User: The target is nucleoside 2-deoxyribosyltransferase from Candidatus Pacearchaeota: MKIQLAYKFTGENKEELQEILQKVIELLRDKGHETYAPIFDFSYEGKTKEEIYTGTLDKLDESDAMFVLIRGEEKSEGMLVELGYAIAKKKKIILAIKKGIESRTRYYAQIIIEFRDIPDMLNKLKKLEIR

The starting design is an 89-residue minibinder: MKLKFPENNTLEKEIEIGDYGYELRLTAKKEDDYYIFTAQATINGKILEEFAQIYDADDEEKAEKKFKEFRDNVVAQAKEALEDYVKEQ

The two are predicted to dock like this:
Amino acid sequence: MKIQLAYKFTGENKEELQEILQKVIELLRDKGHETYAPIFDFSYEGKTKEEIYTGTLDKLDESDAMFVLIRGEEKSEGMLVELGYAIAKKKKIILAIKKGIESRTRYYAQIIIEFRDIPDMLNKLKKLEIR
Amino acid sequence: MKLKFPENNTLEKEIEIGDYGYELRLTAKKEDDYYIFTAQATINGKILEEFAQIYDADDEEKAEKKFKEFRDNVVAQAKEALEDYVKEQ
Repeated sequence: MKIQLAYKFTGENKEELQEILQKVIELLRDKGHETYAPIFDFSYEGKTKEEIYTGTLDKLDESDAMFVLIRGEEKSEGMLVELGYAIAKKKKIILAIKKGIESRTRYYAQIIIEFRDIPDMLNKLKKLEIR
Repeated sequence: MKLKFPENNTLEKEIEIGDYGYELRLTAKKEDDYYIFTAQATINGKILEEFAQIYDADDEEKAEKKFKEFRDNVVAQAKEALEDYVKEQ
């Protein structure tokens, strides 16, 4: 499958987030999937804000699934807009969500990984079949 | 559905959903620290949708409650997938 990653970016530690997402990408690629993550794969050079915000949706149109990472209570407008788009387009939703966080996103996901911390999430992701 | 784990810590069950031979195969597996719930929705052997949930708890009573919630959510989603499949035919 082609899998687009979605995550909260604003207010996060960029280096920490990149490290987490790189490990997720490696696991998904080891399972035979292709990945797209804006933090690594999107070029911002010469683009307007409108082009930046809509460009992620264009890539999502090309994708089969969306991998969503929720590790905190704080909401992300960008992630939620992308998720709403993916739901409307009937994309497969893979949700990795930290234990104890309530979110209606659980009701739209086909795959839910409840995790205690990031090493635990990666271990659980490794064990699941994602088709 | 009652959830009672055997010695091999794996349960499987098939149920029919709707009127047209739409089947849901449910699996619950007990690990050391968590449970893996899976489901596969099929119509006439064709896979329409696959589901999974990892529930992080080591409590069989709570896991039974969570598996029932998983089943109910999967049934609802599988029913919607069937409606979409029928519309596309």

Where do they meet?

Expert: All structures and binding changes here are computed predictions, not lab measurements. The binder's fourth strand pairs with the target backbone from Q110 to E114. Binder A52 and I54 face target I111 and L128, respectively, while D56 forms salt bridges with target K99, R116 and K124. Binder Y34 and the first helix add contacts on either side. Each candidate is compared with the parent sequence, the best design so far.

User: Does the candidate with Q40W and D56F lose or gain affinity?

Expert: It is predicted to lose affinity, so the parent stays. Binder Q40, on the third strand, has no steady target contact. Phenylalanine cannot make D56's salt bridges, which may matter, but the changes come together and the candidate has no reliable pose to inspect.

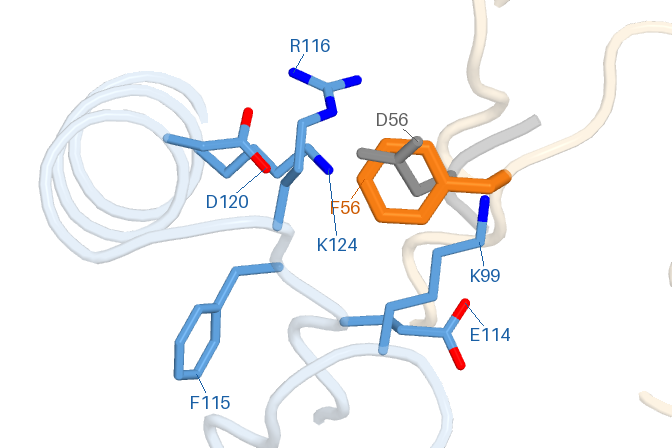
D56F near target K99, R116 and K124, with the old side chain gray, the new one orange and target residues blue. Dashes in these pictures mark polar contacts in a single prediction; only those that persist from model to model count as bonds in the text.

User: Does I54K strengthen or weaken the complex?

Expert: It weakens the predicted complex greatly and is dropped. I54 packs against target K124 and L128 while its backbone pairs with I112 and E114. No dependable pose emerges for lysine, but a positive charge probably suits this greasy, lysine-flanked spot poorly.

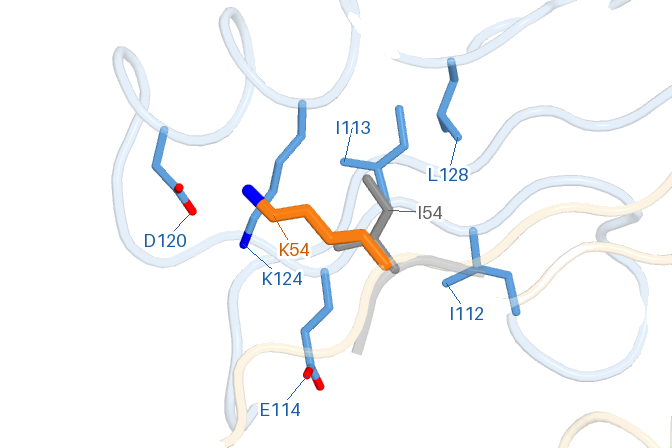
I54K laid onto the parent's pose, near target I112, K124 and L128.

User: Give a verdict on E50L: tighter, looser or the same?

Expert: About the same in the prediction, so the parent stays. E50, on the pairing strand, forms a salt bridge with target R131, whereas leucine only grazes target K92 and Q110. Binder E49 gains hydrogen bonds and Q77 loses some. The bridge appears dispensable.

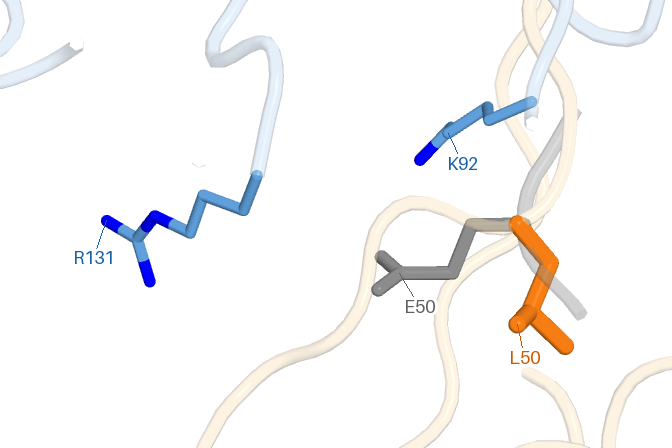
E50L with target K92 and R131.

User: What is the expected outcome of F51E?

Expert: Probably much diminished binding, and it is not kept. F51 lies on the pairing strand against target Q110. The candidate cannot be placed with confidence, but I infer that a charged, flexible side chain is a poor substitute for the ring's broad packing surface.

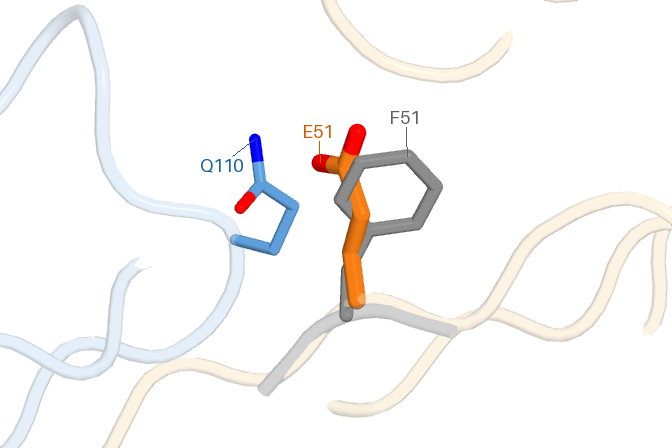
F51E beside target Q110.

User: Is affinity gained or lost with E50T and Q53V?

Expert: A gain is predicted, and this becomes the parent sequence. T50 trades the salt bridge for hydrogen bonds with target K92 and the R131 backbone, and binder E49 gains a salt bridge with K92. V53 rests on target I112, as glutamine does. Both new residues are beta-branched and favor strands, which may steady the pairing, though neither can be credited alone.

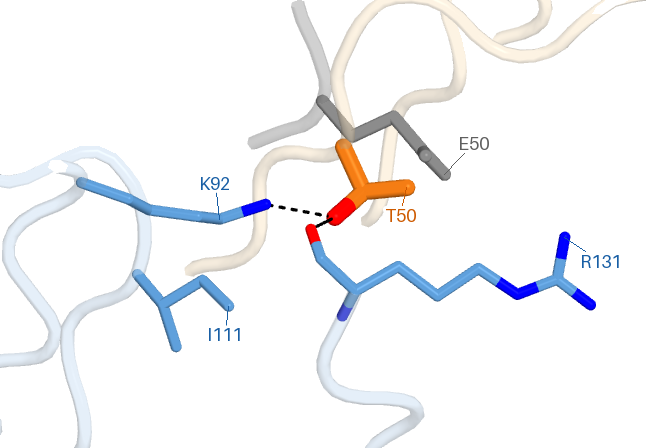
E50T with target K92, I111 and R131.

User: Do E49D and D56R strengthen or weaken the complex?

Expert: They weaken it sharply in the model and are discarded. No trustworthy pose results. Shortening E49 could cost its bridge to target K92, and arginine at 56 would bring positive charge among target K99, R116 and K124. Either or both could be responsible.

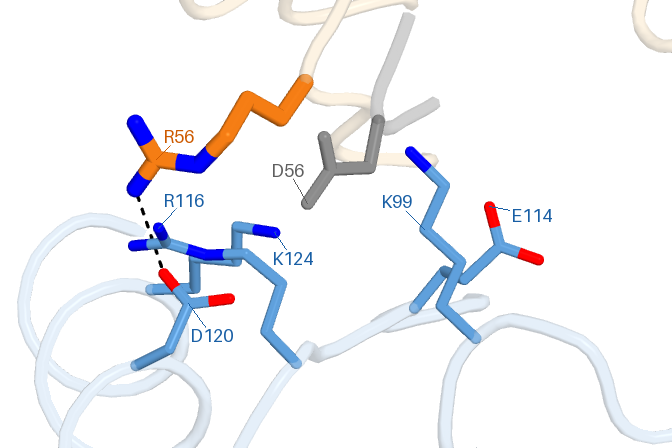
D56R near target K99, R116 and K124.

User: Tighter, looser or the same with A52W and I54N?

Expert: Far looser, by prediction, so the parent stands. W52 keeps alanine's backbone pairing and extends its packing from target I111 and L128 to I112 and I113. N54 loses isoleucine's packing on I113 and L128 and its backbone pairing with E114. Binder E31 and Y34 also lose their bonds to target K127. Crowding at 52 and polarity at 54 are both plausible causes.

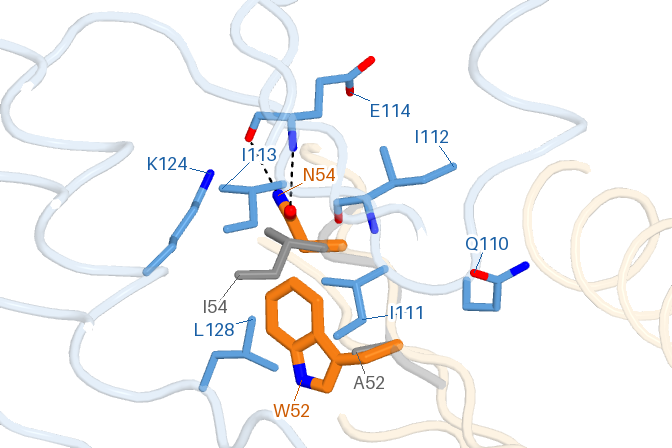
A52W and I54N among target I111, I112, I113 and L128.

User: What should I expect from T50P?

Expert: Binding is probably much diminished, and threonine stays. T50's contacts with target K92 and R131 vanish, as does binder Q77's hydrogen bond to target Q110. Since leucine is tolerated here with little contact, the likelier problem is that proline's ring distorts the strand.

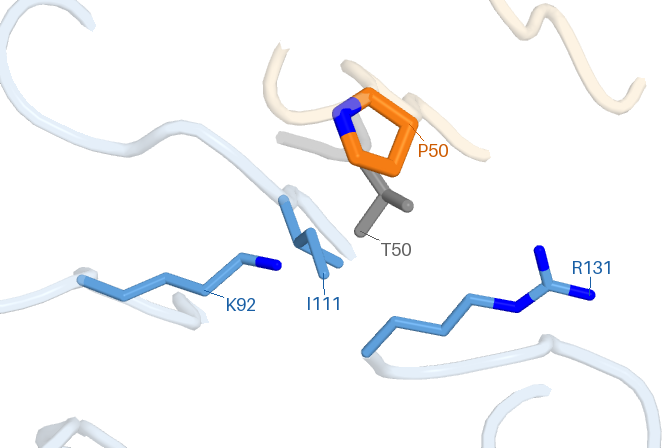
T50P near target K92, I111 and R131.

User: Does Y34D lose or gain affinity?

Expert: It gains predicted affinity and becomes the parent sequence. On the third strand, tyrosine packs on target K124 and hydrogen-bonds to K127. Aspartate forms salt bridges with both, and binder D32 replaces E31 as a partner for K127. Matching these lysines seems to outweigh having the like-charged target D120 nearby.

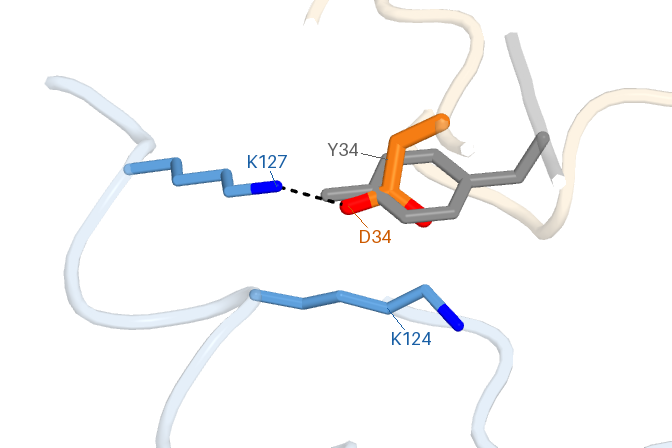
Y34D with target K124 and K127.

User: Is the complex stronger or weaker with N9G and T50E?

Expert: Neither, as modelled, so the parent is retained. Position 9, on the binder's first strand, makes no lasting target contact with either residue. E50 gives up threonine's side-chain hydrogen bond to target K92 but restores the bridge to R131, perhaps an even trade.

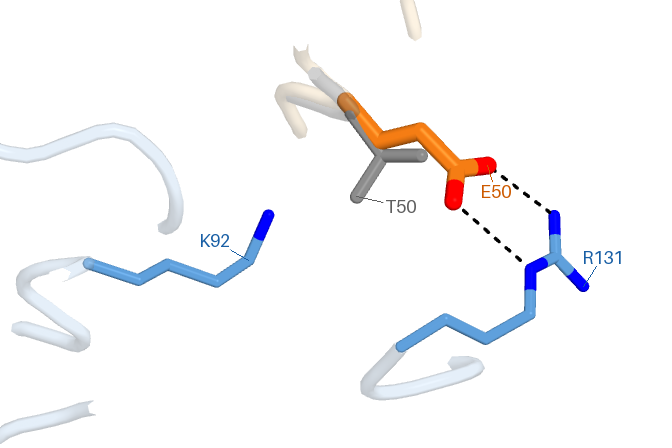
T50E with target K92 and R131.

User: What is the verdict on I17V, F51W and Y55F together?

Expert: Predicted binding is tighter, and all three enter the parent sequence. Position 17, on the first strand, stays clear of the target. On the pairing strand, W51 still packs on target Q110 and F55 on E114. Elsewhere, binder D58 and K66 gain salt bridges to target K99 and E114, respectively, and Q77 bonds to the target Y107 backbone. The new rings may seat the binder better, but no single change is isolated.

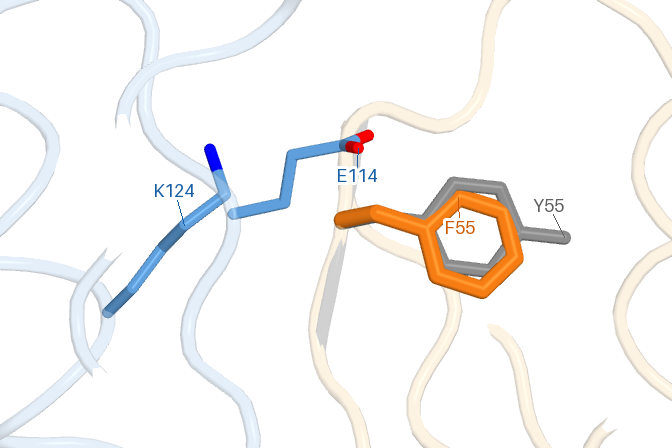
Y55F with target E114 and K124.

User: What outcome is expected for I54F?

Expert: Probably a large drop in binding, so isoleucine stays. Phenylalanine keeps the backbone pairing and still touches target K124, K127 and L128, but loses I113. Binder D34 also loses its bridge to K124, and D32 its bridge to K127. Being hydrophobic is apparently not enough, as the bulky ring may disturb those lysines.

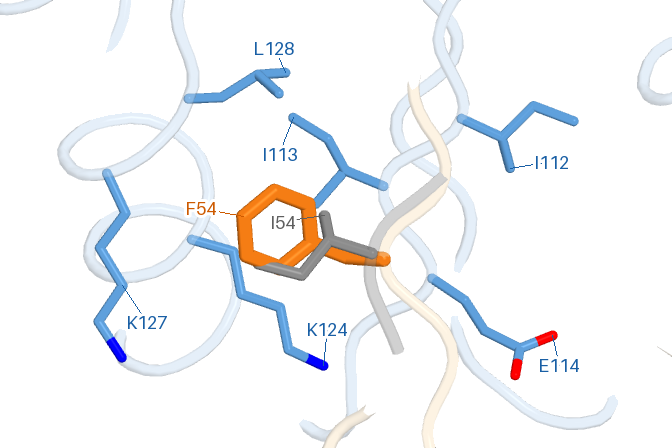
I54F among target I113, K124, K127 and L128.

User: Does D56K gain or lose affinity?

Expert: It loses affinity in the prediction and is set aside. Aspartate bridges target K99, R116 and K124, while lysine merely brushes them. Binder D58 also loses its bridge to K99. Repulsion from this positive cluster is a likely cause.

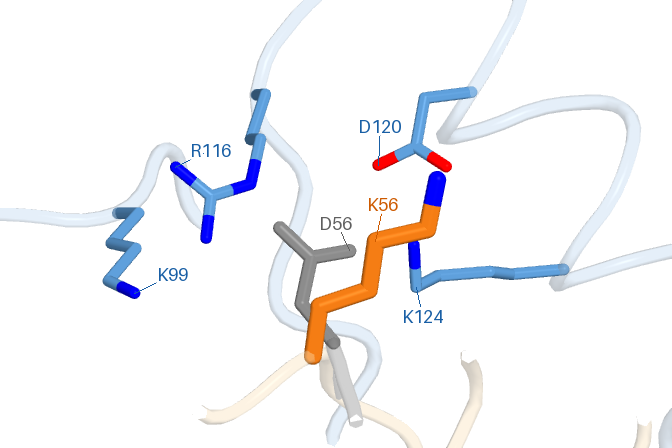
D56K near target K99, R116, D120 and K124.

User: Does D56N strengthen or weaken the complex?

Expert: It is predicted to do neither, and the parent keeps aspartate. Asparagine replaces the salt bridges with hydrogen bonds to target R116 and K124, and its backbone bonds to K99, though binder D58's bridge is lost. A compact hydrogen-bond acceptor seems sufficient, perhaps partly because a neutral one avoids repelling target D120.

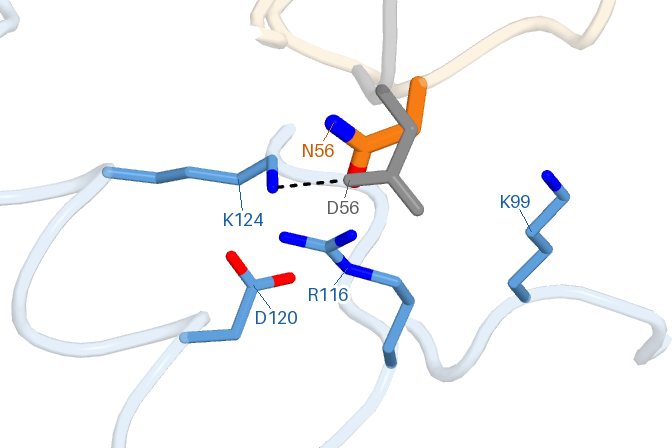
D56N near target K99, R116, D120 and K124.

User: Is V53F tighter, looser or the same?

Expert: Tighter, according to the model, and it becomes the parent sequence. Both side chains pack on target I112, and neighboring binder A52 now also touches target L128. The larger ring probably covers more of I112's hydrophobic surface.

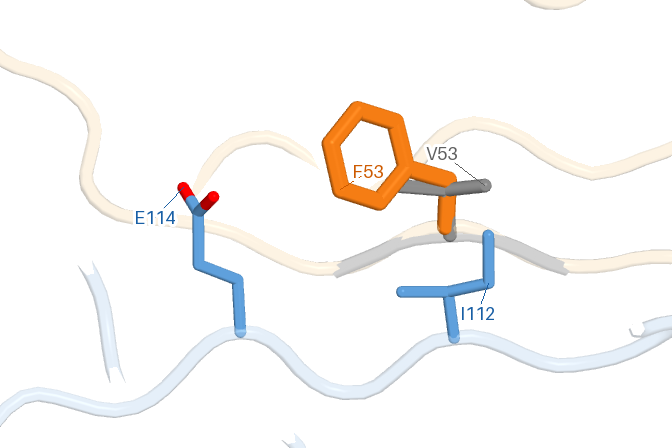
V53F with target I112 and E114.

User: What is the expected binding outcome of I54S?

Expert: Probably diminished binding, so it is not adopted. Serine preserves the backbone pairing and contact with target K124 and L128, but no longer reaches I113 or K127. Binder E31 and I36 lose touch with K127 too. The small polar side chain likely leaves this spot underfilled.

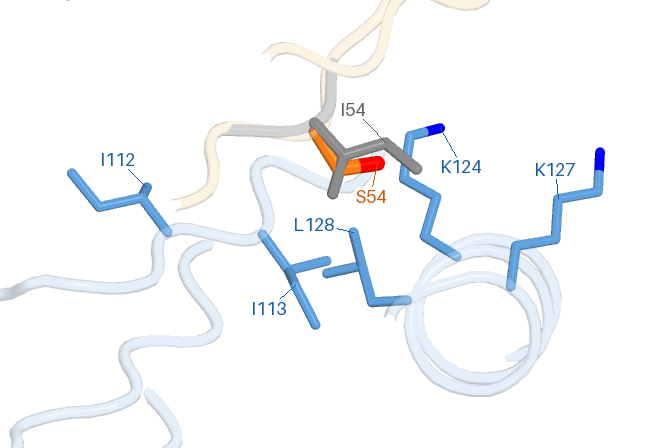
I54S among target I113, K124, K127 and L128.

User: Which design comes out best overall?

Expert: The one carrying I17V, Y34D, E50T, F51W, Q53F and Y55F. It has a confidently modelled interface and is predicted to bind far better than the start.

Its sequence is: MKLKFPENNTLEKEIEVGDYGYELRLTAKKEDDDYIFTAQATINGKILETWAFIFDADDEEKAEKKFKEFRDNVVAQAKEALEDYVKEQ

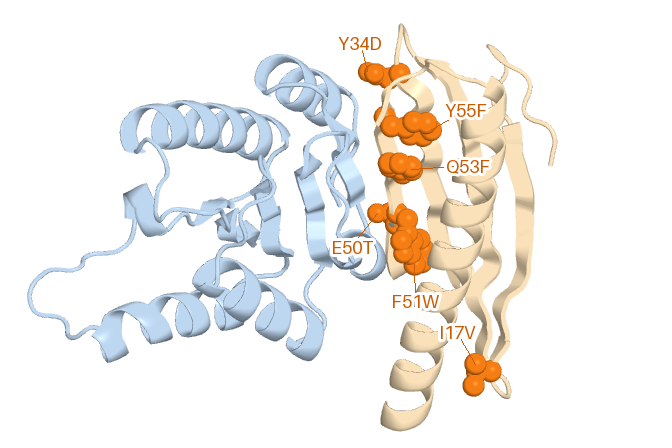
The final complex, with the target pale blue, the binder pale orange and side chains that differ from the start as orange spheres.

User: What does this target want from a binder?

Expert: The predictions favor an undistorted strand whose positions 52 and 54 pair with the target backbone at Q110, I112 and E114. Binder 54 is especially selective: isoleucine fits against target I113, K124, K127 and L128, and lysine, phenylalanine and serine all fare worse. Binder 53 benefits from phenylalanine over target I112. The best design also has aromatic rings at 51 and 55, against target Q110 and E114, and alanine at 52, though alternatives at 52 and 55 appear only in combination.

Around that strand, the predictions favor acidic or polar partners for the target's positive charges: aspartate at binder 34 for K124 and K127, and aspartate or asparagine at 56 for K99, R116 and K124. Binder 50 accepts threonine, glutamate or leucine. The choices they disfavor are proline at 50, glutamate at 51, positive charge at 56, and a charged, bulky or undersized side chain at 54.